The target was a carrier domain-containing protein from Catellatospora coxensis, possibly just one domain of it. The site was a charged patch of helix and loop, recognized by an antibody Fv. All structures and outcomes here are model predictions, untested by experiment.

Target sequence: MTEHPMTEDSVFRVVRTQICEVMDGLRPDDVTLDDRLADLGADSIDRMDVVAGAQRQLGLELEPRRFAGVSDIRSLVATLHAALSEQSRHPGGQAVPR

Starting Fv: VH: QVQLVQSGAEVKKPGASVKVSCKASGYTFTRRNIHWVRQAPGQGLEYMGWIHPKIGKTNYAQKFQGRVTMTRDTSISTVYMEVRRLRSDDTAVYYCATENKGLDVWGQGTLVTVSS VL: DIVMTQSPSSLSASVGDRVTITCRASQNIENYLHWYQHEPGKAPKLLIYAASNLQGGVTSRFSGSGSGTDFTLTISTLQPEDFATYYCLQDYGSPLTFGGGTKVDIK

Here is the predicted structure of the unmutated complex.
């Protein structure tokens, strides 16, 4: 099928969709790159659900330590986008153990 | 089955307040926002605002800011919408609706008539 | 507020006609656009969600298309029960906003 390199904006739209699915009452227009999930009302379970959902949509399965430096939506998007870029640079090269 | 049941019709004088209830059933009450929409005679649908039943957060359309208060009682799966300082142009049918994919389930409507 | 401009405000049509109703958003709302049918004395009924998805239990005579700012509701073959007022609604931003409505009357 089509194999576009995803832009950061495309990754942001995926993350935003997950935030709005997990956290009833938020609209896409309420979510910006500079927001923190906690300031939008997310508890720790909500944050885990957002991250897990975003990874599923993006076809990623990252170790939890990759998210240790994530403090806002921008840093979450950057982390996921970097991981997607790593996959593009190594197509068919590495199998990640399950 | 998801269902919203509203309180009955009300007749009020200008300057009074009205409080309409909306009782939810058939789903986990705290997991869906409840929205309020009204329709004045001869007019279109007018959005009023929403309440998040779990945390009690509200958002009101600008026209209603300062006159409308939405609250909830999670023990009886009920939200309330109060309009203060009623005017004749507040005469309308008031609806509550659940949020899922759009506003998918609606209450039956509550006619509020404001007349002197 | 995101302004939804719906057109036409009213139309007259005959049973069997193809009817097209449009909404334009004042900003990009992606596919966060929903269509409702409203008959006096009844609650509004969701027809189409997320621009193009038919709600369960709704006849396939209704279809929706568009994304971004321009959206269309189509009734392929108008039936007697379709004479009603139709509204678009955006839920991209708060407050949610309706279009002005389109009244479909029998010719």
């Amino acid at each position: 099928m089509t194999e576009h390199p995803m832009t950061e904006d495309s990754v942001f739209r995926v993350v935003r969709t997950q935030i709005c699915e997990v956290m009833d009452g938020l609209r896409p227009d309420d979510v910006t790159l500079d927001d923190r999930l906690a300031d939008l009302g997310a508890d720790s379970i909500d944050r885990m659900d957002v991250v897990a959902g975003a990874q599923r949509q993006l076809g990623l399965e990252l170790e939890p330590r990759r998210f240790a430096g994530v403090s806002d939506i921008r840093s979450l998007v950057a982390t996921l986008h970097a991981a997607l870029s790593e996959q593009s640079r190594h197509p068919g090269g590495q199998a990640v153990p399950r | 089955q998801v269902q919203l049941v509203q309180s009955g019709a009300e007749v009020k004088k200008p300057g009074a307040s009205v409080k309409v209830s909306c009782k939810a059933s058939g789903y986990t009450f705290t997991r869906r926002n409840i929205h309020w929409v009204r329709q004045a005679p001869g007019q279109g649908l007018e959005y009023m605002g929403w309440i998040h039943p779990k945390i009690g957060k509200t958002n009101y359309a600008q026209k209603f800011q300062g006159r409308v208060t939405m609250t909830r009682d999670t023990s009886i799966s009920t939200v309330y919408m109060e309009v203060r300082r009623l005017r004749s142009d507040d005469t309308a049918v008031y609806y509550c609706a659940t949020e899922n994919k759009g506003l998918d389930v609606w209450g039956q409507g509550t006619l509020v008539t404001v007349s002197s | 507020d995101i302004v939804m401009t719906q057109s036409p405000s009213s139309l007259s049509a005959s049973v069997g006609d193809r009817v097209t109703i449009t909404c334009r958003a004042s900003q990009n709302i992606e596919n966060y656009l929903h269509w409702y049918q409203h008959e006096p004395g009844k609650a509004p009924k969701l027809l189409i969600y997320a621009a193009s998805n038919l709600q369960g239990g709704v006849t396939s005579r209704f279809s929706g298309s568009g994304s971004g700012t321009d959206f269309t509701l189509t009734i392929s073959t108008l039936q007697p029960e379709d004479f009603a007022t139709y509204y678009c609604l955006q839920d991209y931003g708060s407050p949610l906003t309706f279009g002005g409505g389109t009244k479909v009357d029998i010719k």

H: and L: mark the binder's heavy and light chains, each numbered sequentially; unprefixed residues are the target's. Initially, L:Glu30 paired with helical Arg16, H:Trp50 rested on Gly25, and the CDR3 loops held Arg27, Pro28 and Asp29.

## Round 1

L:G93S replaced a CDR-L3 glycine that grazed Arg27 and Asp29. The predicted verdict was beneficial, and it became the baseline. Serine packed against Asp29 and hydrogen-bonded to it, probably helping by giving the carboxylate a partner.

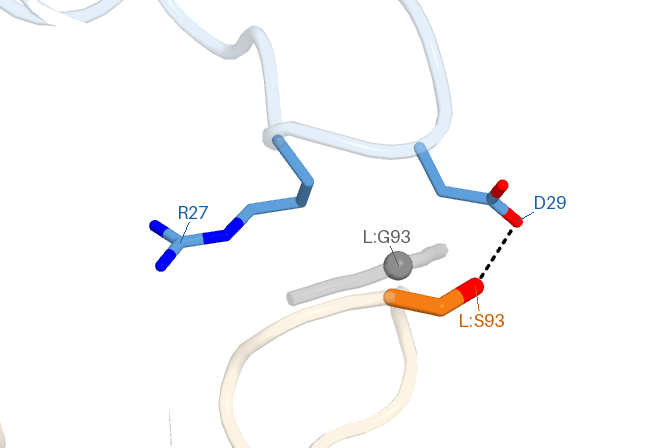
L:G93S near Arg27 and Asp29, with old side chains gray, new ones orange and target residues blue. The close-ups each come from a single predicted structure, whose polar contacts are dashed; a bond that most other predictions lack is treated as absent in the text.

## Round 2

H:N33G + L:E30M + L:Y92D changed a faint Gly25 contact, the Arg16 salt bridge and a tyrosine lying against Pro28 and Asp29. Calculations indicated that this strongly disfavored complex formation. No reliable pose emerged; losing the bridge and putting an acid beside Asp29 were both plausible causes.

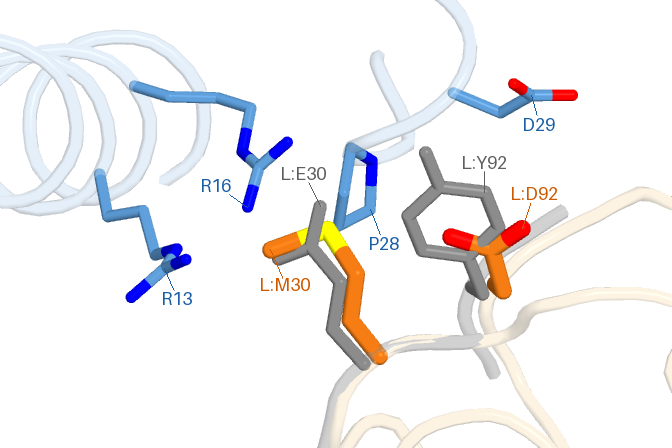
L:Y92D and L:E30M overlaid on the earlier pose, near Arg16, Pro28 and Asp29.

## Round 3

L:Y92I altered only that tyrosine, which also bonded backbone-to-backbone with Asp29. Predicted affinity fell sharply. Isoleucine kept the backbone bond and Pro28 contact but no longer packed on Asp29, and L:Ser93 lost its hydrogen bond. A short, branched side chain apparently covered too little.

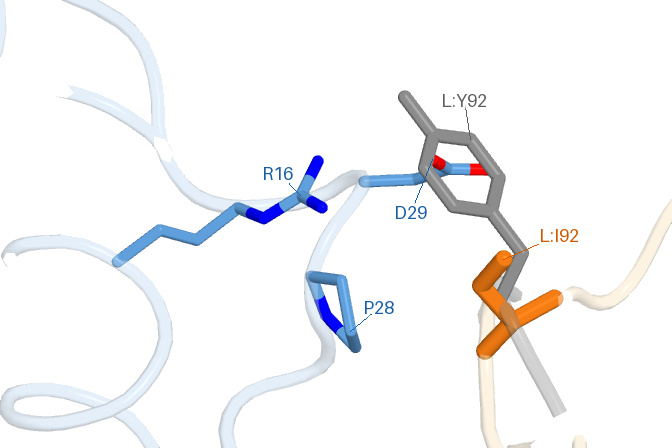
L:Y92I near Arg16, Pro28 and Asp29.

## Round 4

L:D91R reversed the charge of a CDR-L3 aspartate that held Arg27 by a salt bridge and backbone hydrogen bond. The variant was predicted to be less able to bind. Both bonds disappeared, as did H:Trp50's packing on Gly25. Arginine lay against Arg27, where like charges presumably repelled.

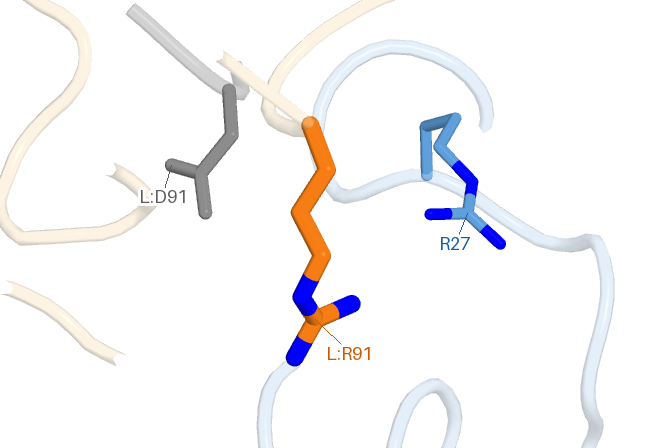
L:D91R beside Arg27.

## Round 5

H:E99Y + L:D91G removed both acids bridging to Arg27, in CDR-H3 and CDR-L3. The computed verdict was beneficial, giving a new baseline.

H:Tyr99 packed against Asp24 and Arg27 and hydrogen-bonded to the latter, while L:Gly91 kept the backbone bond. CDR-H1 also engaged, with H:Arg31 bridging to Asp43 and H:Asn33 bonding to Asp24. The broader interface may have outweighed the lost bridges, though neither mutation was tested alone.

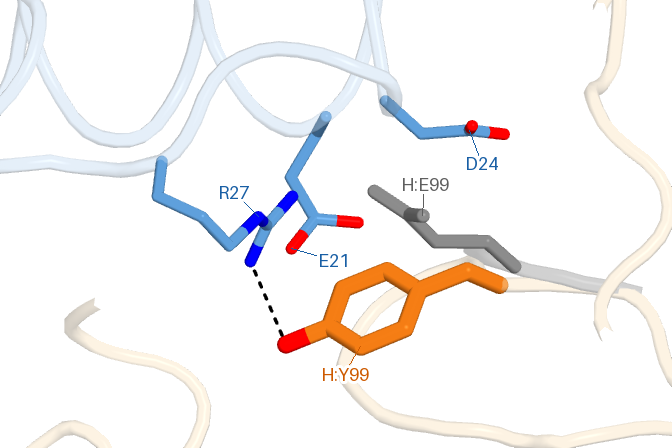
H:E99Y near Glu21, Asp24 and Arg27, with the old binder overlaid on the new pose.

## Round 6

H:N100T + H:K101R + L:E30L changed a CDR-H3 residue without steady contacts, its neighbor resting on Glu21, and Arg16's partner. Calculations indicated that this disfavored association. H:Arg101 gained a salt bridge to Glu21, but H:Thr100 only brushed Glu21, and L:Leu30 only brushed Arg13 and Arg16. The new bridge perhaps could not repay the lost one.

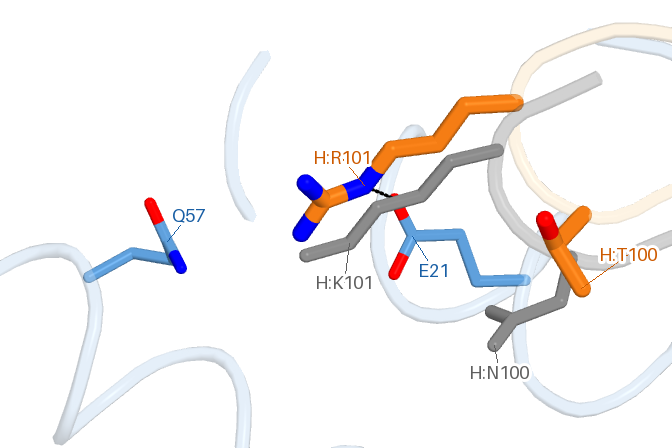
H:K101R and H:N100T near Glu21 and Gln57.

## Round 7

L:S93T + L:S94D replaced the serine bonded to Asp29 and one grazing Arg27. Modelled affinity fell. Threonine kept the hydrogen bond, and L:Asp94 bridged to Arg27 and bonded to Asp29 through its backbone. However, its charge sat close to Asp29, and the H:Arg31–Asp43 bridge and H:Tyr99–Arg27 hydrogen bond vanished, probably outweighing those gains.

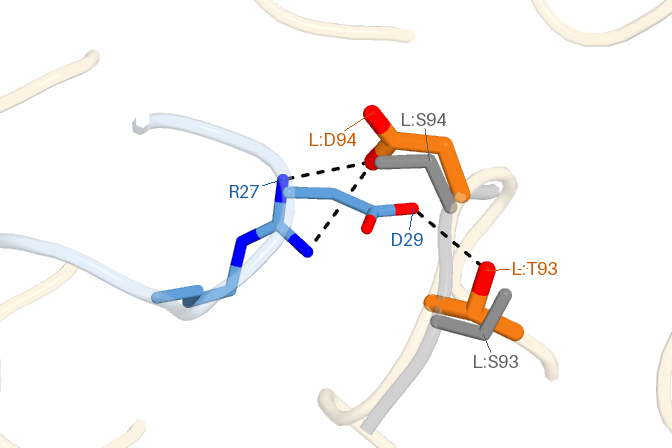
L:S93T and L:S94D near Arg27 and Asp29, with the old binder overlaid on the new pose.

## Round 8

H:Y99R + L:S93Y replaced the ring against Asp24 and Arg27 and the serine at Asp29. The variant was expected to be far less able to bind. It had no dependable pose, leaving repulsion from Arg27 and crowding near Asp29 as guesses.

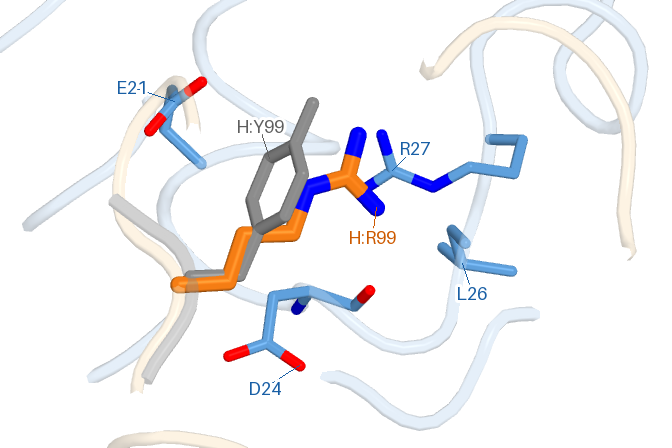
H:Y99R overlaid on the earlier pose, near Asp24 and Arg27.

## Round 9

H:N100R + L:Y92K changed the uninvolved asparagine and the tyrosine covering Pro28 and Asp29. The predicted verdict was beneficial, and both were carried forward. Lysine preserved the packing and backbone bond and added a salt bridge to Asp29, while H:Arg100 grazed Glu21. Either positive charge could have suited these acids.

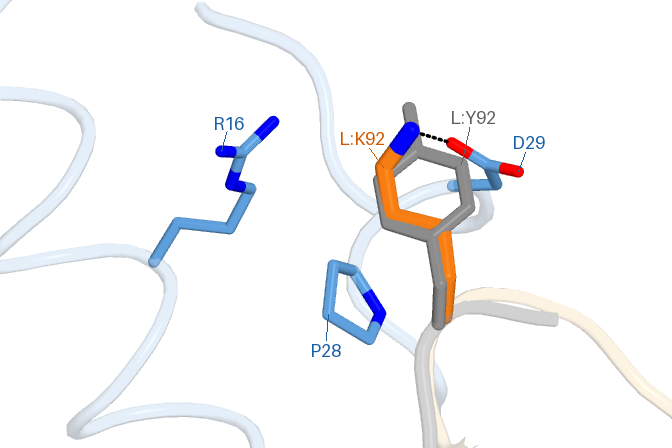
L:Y92K near Arg16, Pro28 and Asp29.

## Round 10

L:Y32G + L:L96R removed a CDR-L1 ring that packed on Pro28 and hydrogen-bonded to Thr17, and replaced a leucine grazing Arg27. Calculations indicated that this heavily disfavored the complex. No convincing pose remained, possibly because Pro28 lost cover, Arg27 met another positive charge, or both.

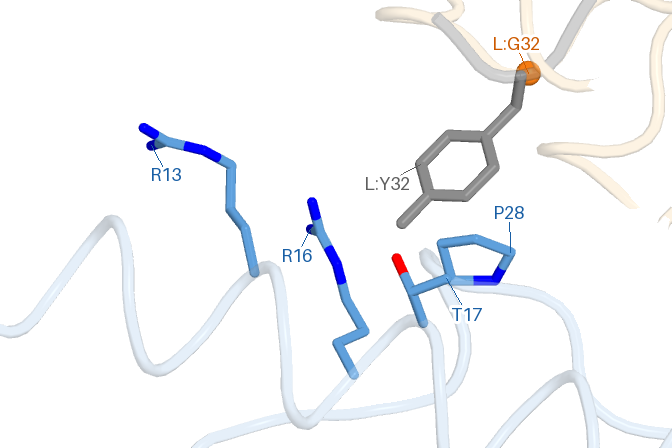
L:Y32G overlaid on the earlier pose, near Thr17 and Pro28.

## Round 11

H:H52Y + H:D104N + L:K92Y changed CDR-H2 and CDR-H3 residues lacking steady contacts and reverted the lysine bridging to Asp29. Predicted affinity rose, and this became the baseline.

L:Tyr92 kept the packing and backbone bond without the bridge. H:Tyr52 skimmed Asp46, H:Asn104 made no steady contact, and H:Lys101 traded packing on Glu21 for a backbone hydrogen bond. These contacts did not clearly explain the gain.

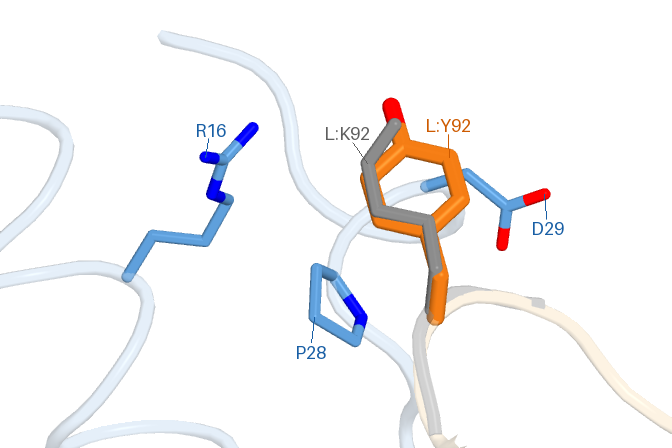
L:K92Y near Arg16, Pro28 and Asp29.

## Round 12

H:R31Y + H:R32W + L:G91E replaced both CDR-H1 arginines and the glycine bonded to Arg27. H:Arg31 had bridged to Asp43 and Asp46 and packed on Ile45; H:Arg32 had bridged to Asp24 and bonded to Glu21's backbone. The variant was predicted to be much less able to bind.

The aromatics touched only Asp24. L:Glu91 bridged to Arg27 but approached Asp24's like charge, and H:Tyr99 lost hold of Arg27. Stripping positive charge from an acidic surface likely contributed.

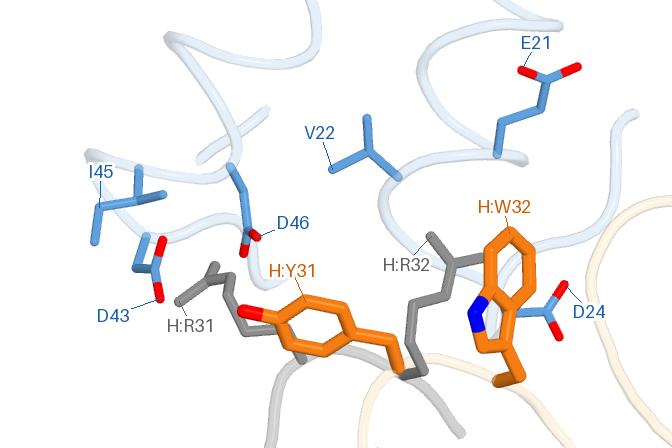
H:R31Y and H:R32W near Glu21, Asp24, Asp43, Ile45 and Asp46.

## Round 13

H:R31K + L:S93K put lysines in place of the arginine at Asp43, Ile45 and Asp46 and the serine bonded to Asp29. The computed verdict was strongly detrimental. H:Lys31 kept the salt bridges but lost Ile45, and L:Lys93 had no steady contact. Retaining the charge pairs was apparently not enough.

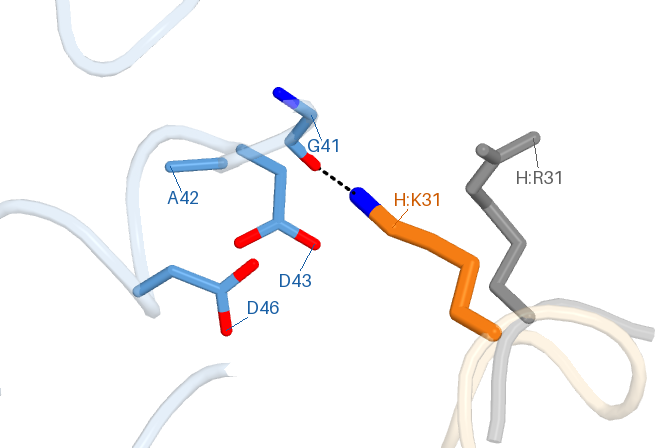
H:R31K near Asp43 and Asp46, with the old binder overlaid on the new pose.

## Round 14

H:K101H + L:S93G changed the lysine whose backbone bonded to Glu21 and the serine at Asp29. Calculations indicated a roughly neutral effect, so the baseline stayed. Histidine kept the backbone bond and packed on Glu21, L:Leu96 packed on Arg27, and glycine lost the Asp29 bond. Gains and losses may have cancelled.

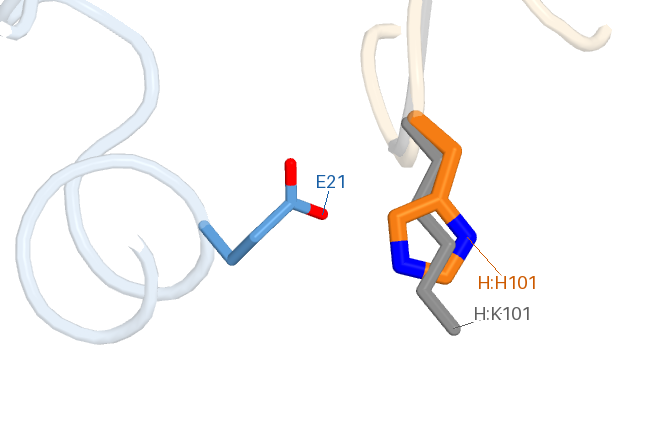
H:K101H beside Glu21.

## Round 15

H:R31K + L:Y32M + L:S93K combined the round 13 pair with replacement of the tyrosine at Thr17 and Pro28. Predicted affinity dropped steeply. No trustworthy pose was found. Methionine lacks tyrosine's ring and hydroxyl, but its share of the loss was unclear, since the lysine pair had already fared badly.

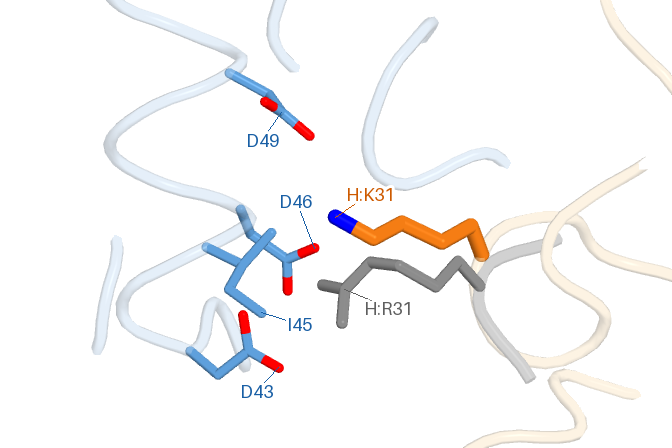
H:R31K overlaid on the earlier pose, near Asp43, Ile45 and Asp46.

## Round 16

H:N33Q + L:E30P lengthened the asparagine that packed and hydrogen-bonded at Asp24 and removed Arg16's partner. The variant was expected to be far less able to bind. The pose shifted: glutamine bonded to Arg27 instead, proline had no steady contact, and packing by H:Arg31 on Ile45, H:Trp50 on Gly25 and H:Tyr99 on Asp24 was lost. Either lost anchor could have let the binder slip.

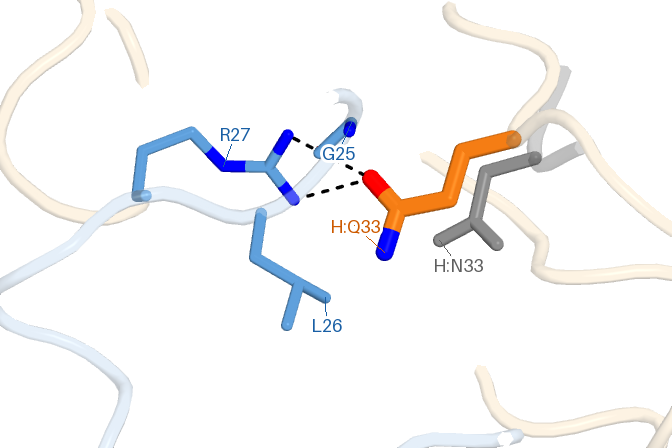
H:N33Q near Gly25, Leu26 and Arg27, with the old binder overlaid on the new pose.

## Round 17

L:S93K alone replaced the serine bonded to Asp29. The predicted verdict was inconsequential, and the baseline stayed. Lysine packed on Asp29, perhaps offsetting the lost bond. This pointed to H:R31K, alone or in combination, as the problem in round 13.

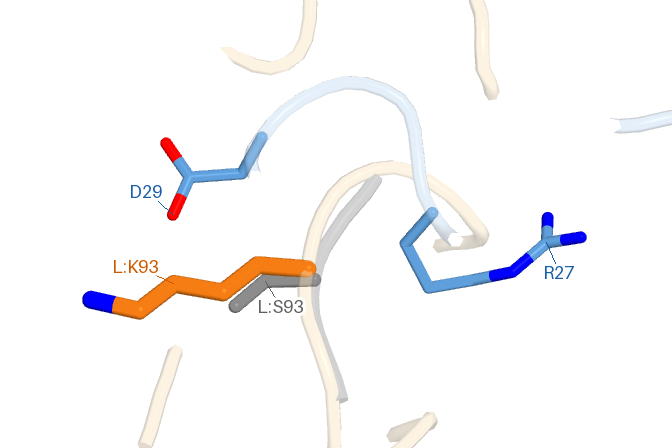
L:S93K near Arg27 and Asp29.

## The resulting design

The round 11 design was best overall, with a confidently modelled interface and far better predicted binding than the start. It carried H:H52Y + H:E99Y + H:N100R + H:D104N + L:D91G + L:G93S.

Final Fv: VH: QVQLVQSGAEVKKPGASVKVSCKASGYTFTRRNIHWVRQAPGQGLEYMGWIYPKIGKTNYAQKFQGRVTMTRDTSISTVYMEVRRLRSDDTAVYYCATYRKGLNVWGQGTLVTVSS VL: DIVMTQSPSSLSASVGDRVTITCRASQNIENYLHWYQHEPGKAPKLLIYAASNLQGGVTSRFSGSGSGTDFTLTISTLQPEDFATYYCLQGYSSPLTFGGGTKVDIK

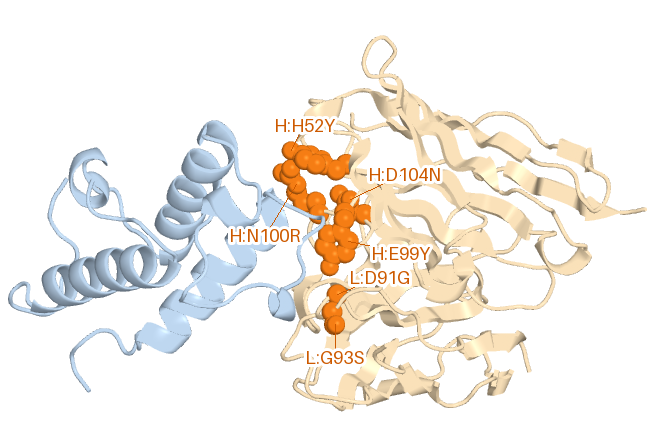
The final complex, target pale blue and binder pale orange, with side chains that differ from the start as orange spheres.

## What this target wants

The predictions favored positive charge facing Asp24, Asp43 and Asp46, supplied by H:Arg31, H:Arg32 and H:Lys54. Arginine seemed preferable to lysine at H:31, where it also packed on Ile45. Asp24 also suited the short amide of H:Asn33, and Arg16 an acid at L:30, though these preferences came from combined mutations.

Around the target's loop, they favored packing and hydrogen bonds: H:Trp50 on Gly25, H:Tyr99 with L:Gly91 at Arg27, L:Tyr32 on Pro28, and tyrosine or lysine at L:92 reaching Asp29. Serine helped at L:93 early on, but that position and H:101 later tolerated alternatives.

The predictions argued against positive charge beside Arg27, acids beside Asp24 or Asp29, isoleucine at L:92, and new salt bridges that came at the expense of established contacts.